Reading a Binder Interface: Single Substitutions against a Phosphoesterase

The target is a phosphoesterase from Desulfonatronum, possibly one domain of a longer protein. Phosphoesterases are enzymes that cleave phosphoester bonds. The binder is a small helical protein of 93 residues.

Target sequence: MNQLVGVISDTHGLLRSSAMNILKTCDLILHAGDICGQEIIDELQALQQTVFVRGNMDRFPSGGAIHSTASLEIAGVHFFMLHDVSQLDLDPKAAGIDVVIYGHSHSPDISYRDDVLFLNPGSIGPKRFSLPISMAVIRVENQVLHPELITLDD
Starting binder sequence: SYLIRQAEAFFEELERQTGDPGLSAEERMAILDELGNQLEASLPEPRDRERALKLLMKPADIVEEGELDGWTTEQYLSRSRAAFEQFVREVRQ

Predicted starting complex, target first:
Amino acid sequence: MNQLVGVISDTHGLLRSSAMNILKTCDLILHAGDICGQEIIDELQALQQTVFVRGNMDRFPSGGAIHSTASLEIAGVHFFMLHDVSQLDLDPKAAGIDVVIYGHSHSPDISYRDDVLFLNPGSIGPKRFSLPISMAVIRVENQVLHPELITLDD
Amino acid sequence: SYLIRQAEAFFEELERQTGDPGLSAEERMAILDELGNQLEASLPEPRDRERALKLLMKPADIVEEGELDGWTTEQYLSRSRAAFEQFVREVRQ
Repeated sequence: MNQLVGVISDTHGLLRSSAMNILKTCDLILHAGDICGQEIIDELQALQQTVFVRGNMDRFPSGGAIHSTASLEIAGVHFFMLHDVSQLDLDPKAAGIDVVIYGHSHSPDISYRDDVLFLNPGSIGPKRFSLPISMAVIRVENQVLHPELITLDD
Repeated sequence: SYLIRQAEAFFEELERQTGDPGLSAEERMAILDELGNQLEASLPEPRDRERALKLLMKPADIVEEGELDGWTTEQYLSRSRAAFEQFVREVRQ
């Protein structure tokens, strides 16, 4: 089964049209936290199925729909998402997790640890210092992962 | 180390320029942006610039969090000082 997963983070109240243009081509969206507004949630959910976690800047009710972590299966691949990877308190390989999605640092990164993909899409929110504005897409093809980081120009 | 001295100068100047209780979040961010650019420019080694960027995210978060939670100048300064102290501990490891 093939799926195109849009991965964003750290919107901080801003949704860039350049990001939305890419996300509308995706089958679903993962948002790794620091959403900073219900309007962001509403807009993304109107666009595509979206899974969120809360970040340190989010002020959603703790008993509501936005949790600190998310676990889901996409086309036979097990994804785990949390905002700050330094707070990961399990061994993803031992837990059968194939992908860890995170954010917080606004620093895009793709790395592998014990055959687990660790991906930070960076931030599509307001520019911070010399950090790029970026997102990611992950194409899942027959359970093979093809992650790509995308730098946005504005 | 040189990185620690430059980070210390950054935080001292940040504290000096953001001591006015009347500053808006926009004004705080503009000050931070200028000082952060100066910090990055003062570091010739790419590795030090990368560490400085990680450091700079904390004061940026402090400005946003303080706007959300209505912090006083004293709360901003206390959080900023804690961020610097944590940075020094991490660099010395």

The site on the target is built from loops. It includes H12, N56, M57, R59, H104, S105, H106 and a continuous stretch from K127 to L131. Two kinds of chemistry sit side by side here. F129, L131 and M57 offer greasy surface, while R59 and R128 bring positive charge. S130 and N56 add polar groups that can hydrogen-bond.

The starting binder meets this site with helices 2 and 3. On helix 2, L32 lies against target F129 and E40 hydrogen-bonds to target S130. On helix 3, L53, L56, M57 and A60 cover the greasy stretch, with M57 and A60 also touching R128. Further along, the acids D61, E64, E65 and D69 form salt bridges with R128 or R59. Both proteins have an M57, so each mention says whose it is.

Structures and outcomes alike are computed, not measured: each verdict on binding rests on a score calculated for a modelled interface. Each mutant is compared with the parent, meaning the best design so far.

1. What does D61E do on helix 3 of the binder, where an acid is replaced by a longer acid? Result: the mutant scores about level with the parent, which is kept. In the parent, D61 rests against target M57 and forms a salt bridge with R128. E61 keeps the M57 contact but loses the salt bridge, and the neighbouring A60 no longer touches R128. The near-level score suggests that these R128 contacts add little here, although the contacts alone cannot settle it.

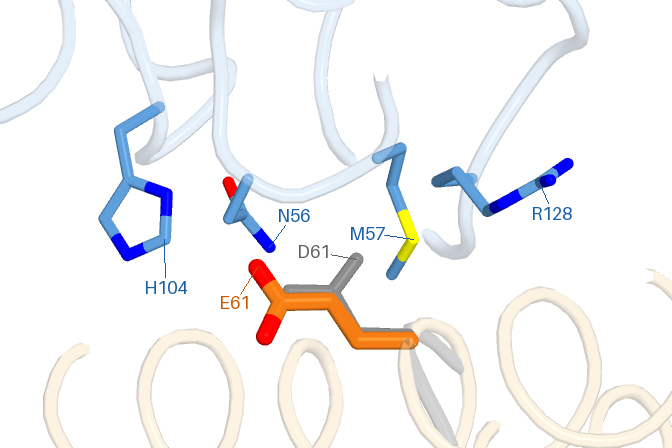
Close-up of D61E with target residues N56, M57, H104 and R128; the old side chain is gray, the new one orange and the target's residues blue. Throughout, dashed lines are the polar contacts of just the one model drawn; the text goes by what most predictions agree on, which may be fewer bonds.

2. How does the binder respond to L32P on helix 2, where leucine gives way to proline? Result: predicted binding is far weaker, and the parent stays. L32 lies against target F129, a greasy side chain meeting an aromatic ring. With P32 the model gives no dependable placement, so no new contacts can be read. Proline fits poorly within a helix, which may be part of the problem.

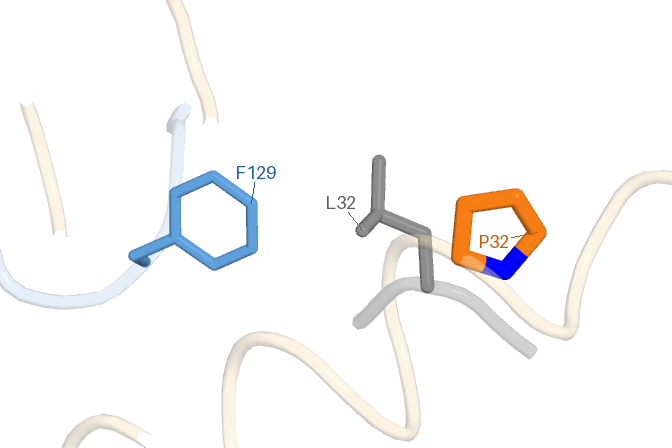
Close-up of L32P, laid onto the earlier design's pose, with target residue F129.

3. What follows from L53S on helix 3, a substitution that trades a greasy side chain for a small polar one? Result: predicted affinity falls steeply, and the parent is retained. L53 touches both F129 and L131 of the target. S53 still touches L131 and gains a hydrogen bond to S130, but its contact with F129 is gone. The likely reason is that serine offers too little greasy surface for this part of the site, and one new hydrogen bond does not make up for it.

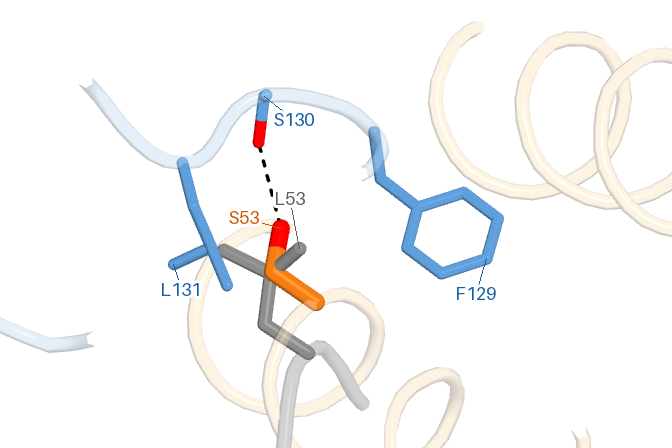
Close-up of L53S with target residues F129, S130 and L131.

4. What changes with D69Q, which removes a negative charge near the far end of the helix 3 contacts? Result: the mutant is predicted to bind about as well as the parent, which remains in place. D69 forms a salt bridge with target R59, whereas the uncharged Q69 only grazes that arginine. Elsewhere, binder M57 gains contact with F129, and D61 gains a hydrogen bond to N56 but comes near the like-charged target D34. E64 loses its contact with target M57. With gains and losses mixed, the salt bridge may simply count for little.

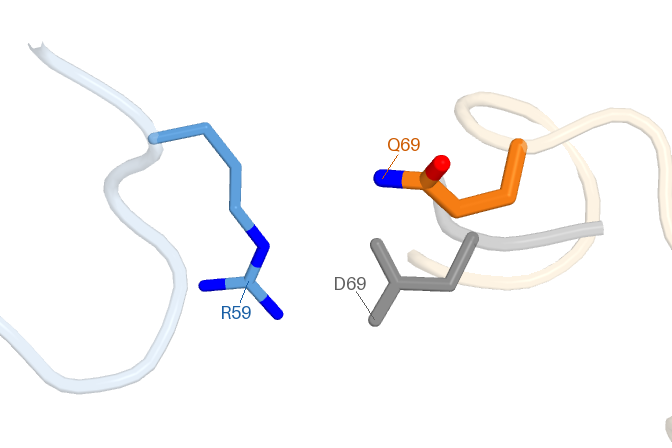
Close-up of D69Q with target residue R59.

5. How does A60Y fare, placing a large aromatic side chain where helix 3 has a small one? Result: the mutant scores far below the parent, so the parent is unchanged. A60 touches target R128 and F129. Y60 keeps both contacts and even adds a hydrogen bond to the backbone of F129. However, L32 on helix 2 loses its own contact with F129. A plausible reading is that the bulky tyrosine crowds the space around F129, so a local gain comes at a wider cost.

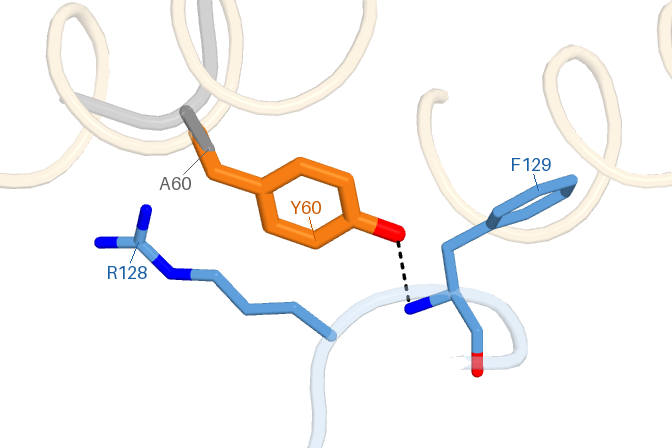
Close-up of A60Y with target residues R128 and F129.

6. What does L32D do at the helix 2 position facing F129, where a charged side chain replaces a greasy one? Result: it is predicted to bind far worse, and the parent is kept. L32 supplies greasy contact with target F129. D32 yields no trustworthy pose, so its contacts remain unknown. A negative charge is a poor partner for an aromatic, greasy surface, which probably contributes.

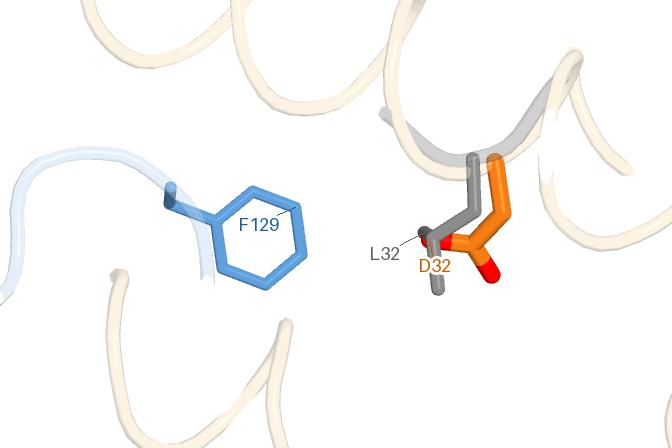
Close-up of L32D, laid onto the earlier design's pose, with target residue F129.

7. What is the effect of L56M on helix 3, which swaps one greasy side chain for another of similar size? Result: predicted binding is essentially unchanged, and the parent carries on. L56 rests against target F129, and M56 does the same. The neighbouring binder M57 also picks up contact with F129. Since methionine is greasy and close to leucine in size, it probably fills the same role.

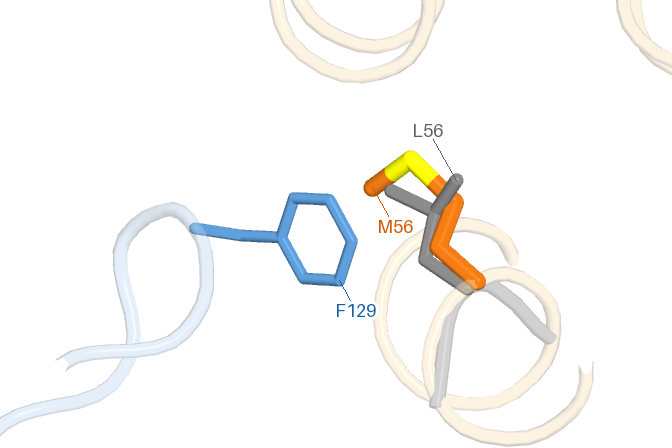
Close-up of L56M with target residue F129.

8. What happens with L32A, which keeps the helix 2 position nonpolar but shortens the side chain? Result: predicted affinity drops by a large margin, and the parent stays. L32 reaches target F129 with a sizeable greasy side chain. For A32 the model finds no pose it can stand behind. Alanine is nonpolar too, so the loss of size is the likelier cause.

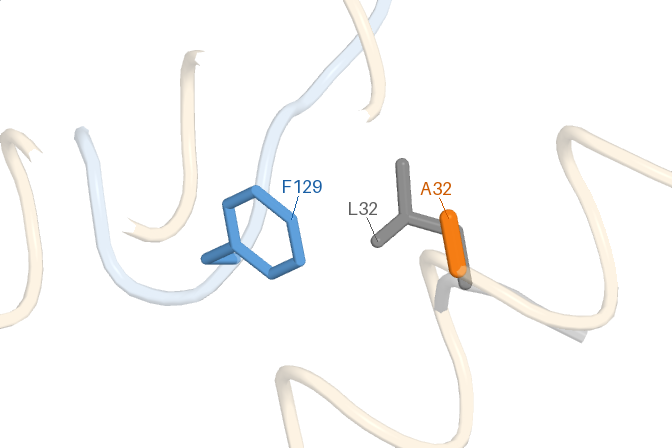
Close-up of L32A with target residue F129.

9. How does the design respond to E40A on helix 2, where a charged side chain becomes a small nonpolar one? Result: the mutant scores far below the parent, which is retained. E40 makes a hydrogen bond to target S130. Alanine's side chain cannot hydrogen-bond, and the modelled complex has no reliable arrangement from which to read other contacts. Losing that polar link is a reasonable suspect, though not a proven one.

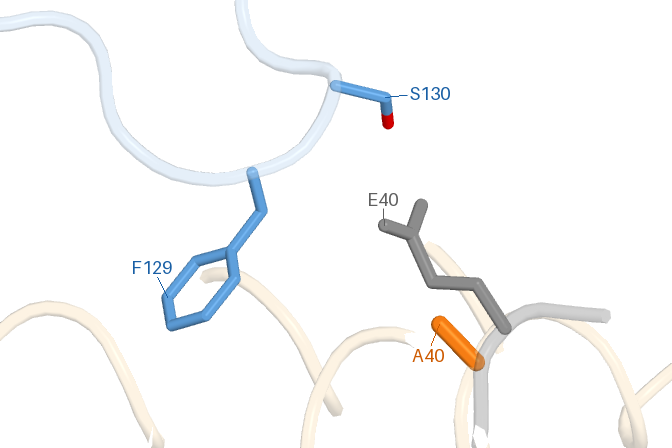
Close-up of E40A, laid onto the earlier design's pose, with target residues F129 and S130.

10. What does E64S do at a helix 3 position that reaches several target residues at once? Result: the mutant is predicted to bind worse, and the parent is unchanged. E64 hydrogen-bonds to target H12, forms a salt bridge with R128 and lies against H12 and M57. S64 retains only the contact with M57. Serine is shorter and uncharged, so it probably cannot replace glutamate's links to the histidine and arginine.

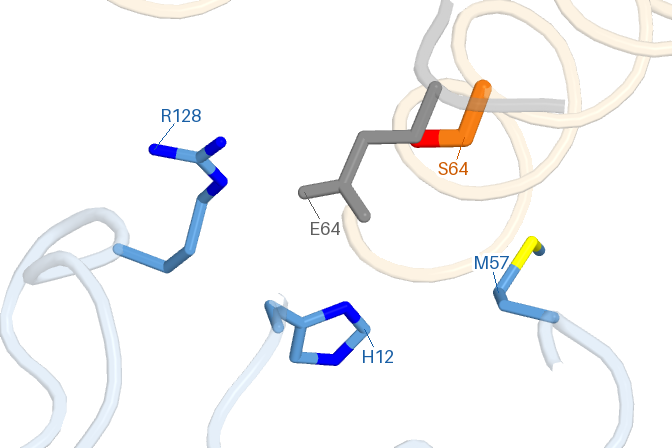
Close-up of E64S with target residues H12, M57 and R128.

11. What is the consequence of D61G, which takes away the side chain at this helix 3 position altogether? Result: predicted binding is much weaker, and the parent is kept. D61 touches target M57 and pairs with R128. With G61 the prediction is too uncertain to describe any interface. Glycine has no side chain to offer and makes a helix more flexible, and either effect could contribute.

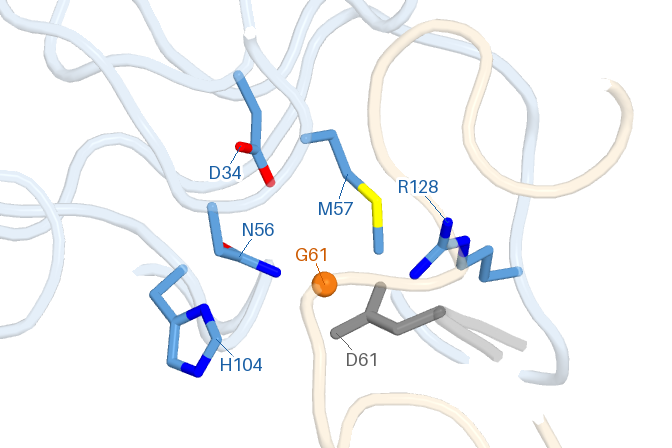
Close-up of D61G, laid onto the earlier design's pose, with target residues D34, N56, M57, H104 and R128.

12. What does D33Q do on helix 2, next to L32, where an acid becomes a neutral polar side chain? Result: the mutant is predicted to bind better and becomes the new parent, so Q33 is carried forward. D33 has only marginal contact with target F129. Q33 lies against F129 and hydrogen-bonds to its backbone, while binder M57 loses contact with L131. The likely benefit is that glutamine, longer and uncharged, can both touch the ring and make a polar link.

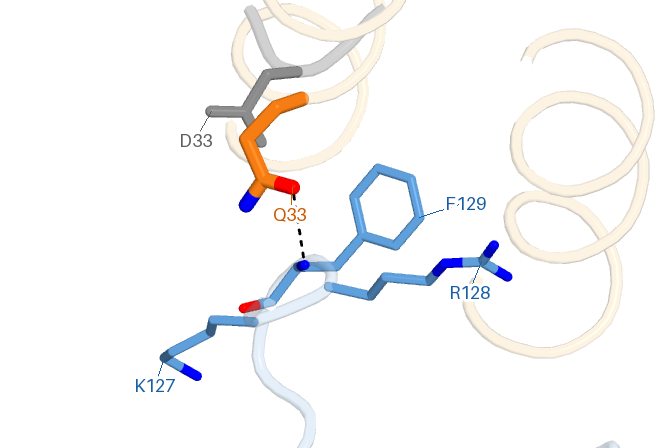
Close-up of D33Q with target residues K127, R128 and F129.

13. With Q33 in place, how does L56F fare, exchanging a greasy side chain on helix 3 for a larger aromatic one? Result: predicted affinity falls sharply, and the parent with Q33 stays. L56 lies against target F129. F56 leaves the model without a convincing pose, so whether the two rings meet is unknown. Phenylalanine is also greasy, which points to its size or rigid shape as the more likely difficulty.

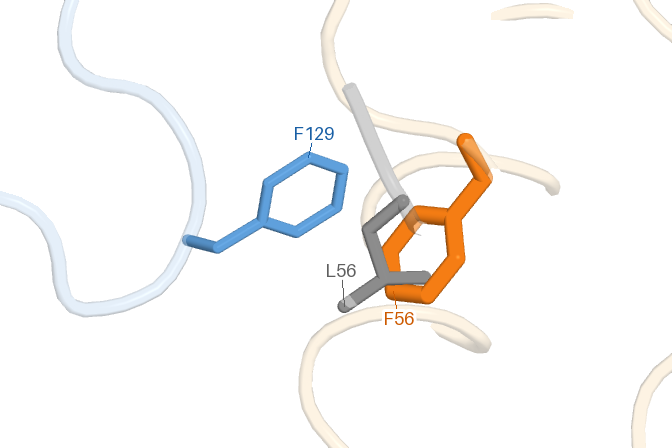
Close-up of L56F, laid onto the earlier design's pose, with target residue F129.

14. What does D61E do when it is made again, now on the parent with Q33? Result: this time the mutant scores below its parent, which is kept. D61 touches target M57 and forms a salt bridge with R128. E61 keeps the M57 contact and gains a hydrogen bond to N56, but loses the salt bridge. Around it, binder M57 gains F129 and L131 but loses R128, A60 loses F129, and E64 loses its packing against H12. The same salt bridge is lost in the earlier D61E mutant with little effect, so the contacts do not fully explain the decline.

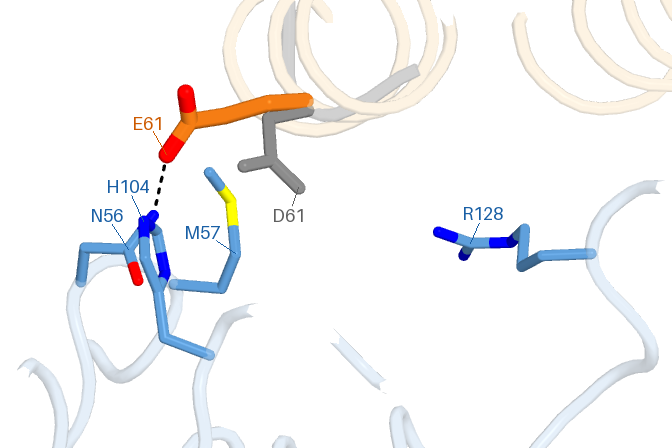
Close-up of D61E on the later parent, with target residues N56, M57, H104 and R128.

15. What does P59L do on helix 3, at a position with no steady contact with the target? Result: the mutant scores above the parent and replaces it, so L59 is now carried forward along with Q33. Neither P59 nor L59 holds a lasting contact of its own. Nearby, Q33 gains contact with R128, and binder M57 gains F129 and L131. The effect therefore looks indirect. Leucine suits a helix better than proline does, which may help the neighbouring side chains settle, but the contacts do not prove it.

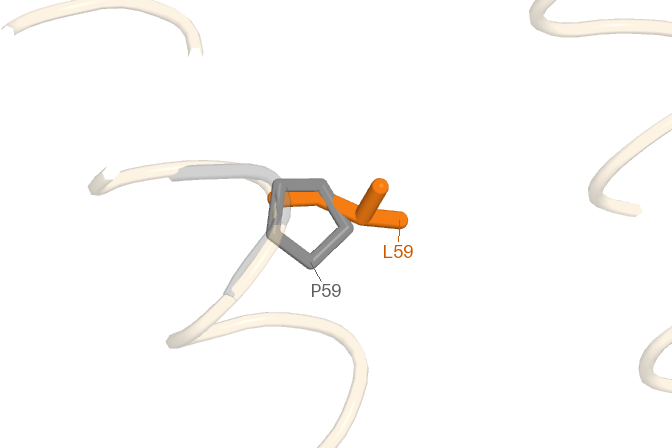
Close-up of P59L, with no target residue close enough to be drawn.

16. What follows from L32W on the parent with Q33 and L59, putting a large aromatic side chain on helix 2? Result: the mutant is predicted to bind far worse, and the parent remains. L32 lies firmly against target F129, but W32 has only a slight brush with it. Q33 loses both its contact with R128 and its hydrogen bond to the backbone of F129, and E64 no longer packs against H12. Tryptophan is probably too large for this spot, disturbing its neighbours as well.

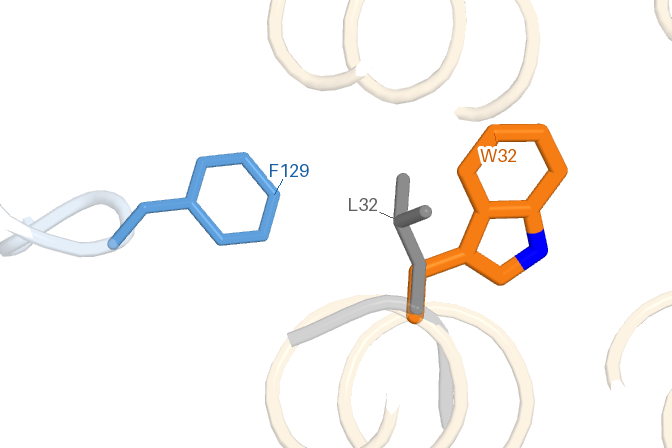
Close-up of L32W with target residue F129.

17. How does D61N compare, keeping nearly the same size on helix 3 while removing the charge? Result: predicted binding holds about level, and the parent is kept. In this parent, D61 touches target M57 but no longer shows a salt bridge with R128. N61 keeps the M57 contact, while Q33 loses its contact with R128. With no salt bridge to lose, the missing charge may matter little.

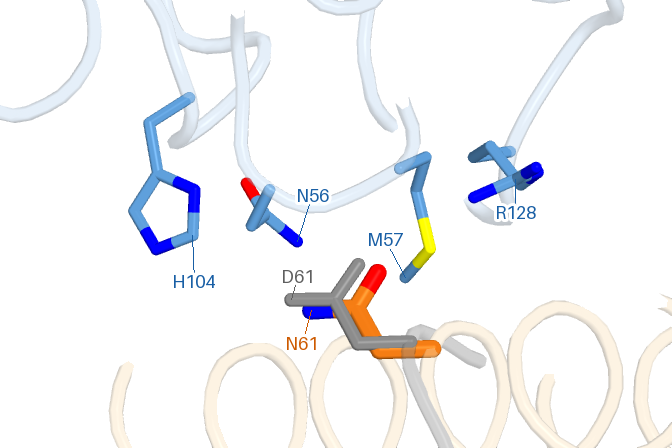
Close-up of D61N with target residues N56, M57, H104 and R128.

18. What does L53I do on helix 3, replacing one greasy side chain with another of the same size but different shape? Result: the mutant scores about the same as the parent, which stays. L53 touches target F129 and L131, whereas I53 keeps only L131. E40 gains packing against S130, while Q33 loses R128 and E64 loses its packing against H12. Isoleucine remains greasy, which may be enough to hold the predicted affinity despite these shifts.

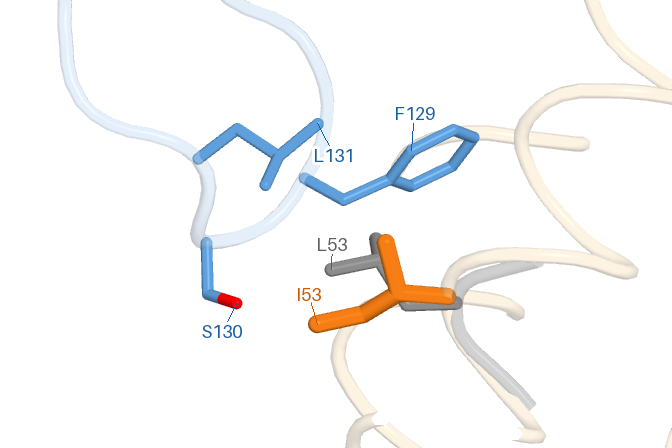
Close-up of L53I with target residues F129, S130 and L131.

The overall best design is the starting binder with two substitutions, D33Q and P59L. It is predicted to bind far better than the start, and its modelled interface is a confident one. Whether it binds in reality is unknown.

Final binder sequence: SYLIRQAEAFFEELERQTGDPGLSAEERMAILQELGNQLEASLPEPRDRERALKLLMKLADIVEEGELDGWTTEQYLSRSRAAFEQFVREVRQ

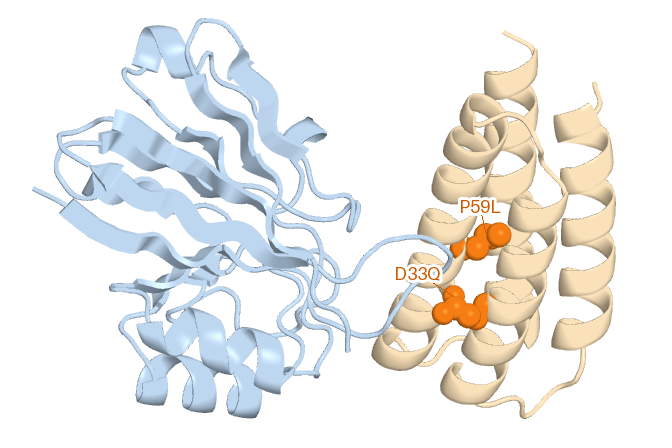
The whole final complex, with the target pale blue, the binder pale orange and the side chains that differ from the start shown as orange spheres.

What does this target want from a binder? The predictions favor a greasy core around F129 and L131, framed by well-placed polar side chains.

On helix 2, position 32 calls for leucine: proline, aspartate, alanine and tryptophan are all predicted to be far worse, so both greasiness and fit seem to matter. Position 33 favors glutamine, which touches F129 and hydrogen-bonds to its backbone. Position 40 favors glutamate, which reaches S130, although alanine is the only alternative tried.

On helix 3, position 53 should stay greasy: isoleucine holds level, while serine falls far behind. Position 56 accepts leucine or methionine but not the larger phenylalanine. Position 60 favors a small residue, since tyrosine scores far lower despite an added hydrogen bond. Binder M57 touches much of the greasy surface in the final model, but no substitution tests it.

The charged positions differ in how much they matter. Glutamate at 64 is worth keeping for its links to H12 and R128. At 61, aspartate is the safe choice: asparagine holds level, glutamate ranges from level to worse, and glycine is far worse. At 69, the salt bridge with R59 appears dispensable, as glutamine does about as well in the starting design.

Position 59 adds a different lesson: leucine is predicted to improve on proline without touching the target, so residues behind the interface deserve attention too. The main things to avoid are polar or undersized side chains where the greasy core needs filling, bulky aromatics crowded around F129, and the loss of polar links at 40 and 64. A new hydrogen bond is no guarantee of stronger predicted binding if the surrounding contacts suffer.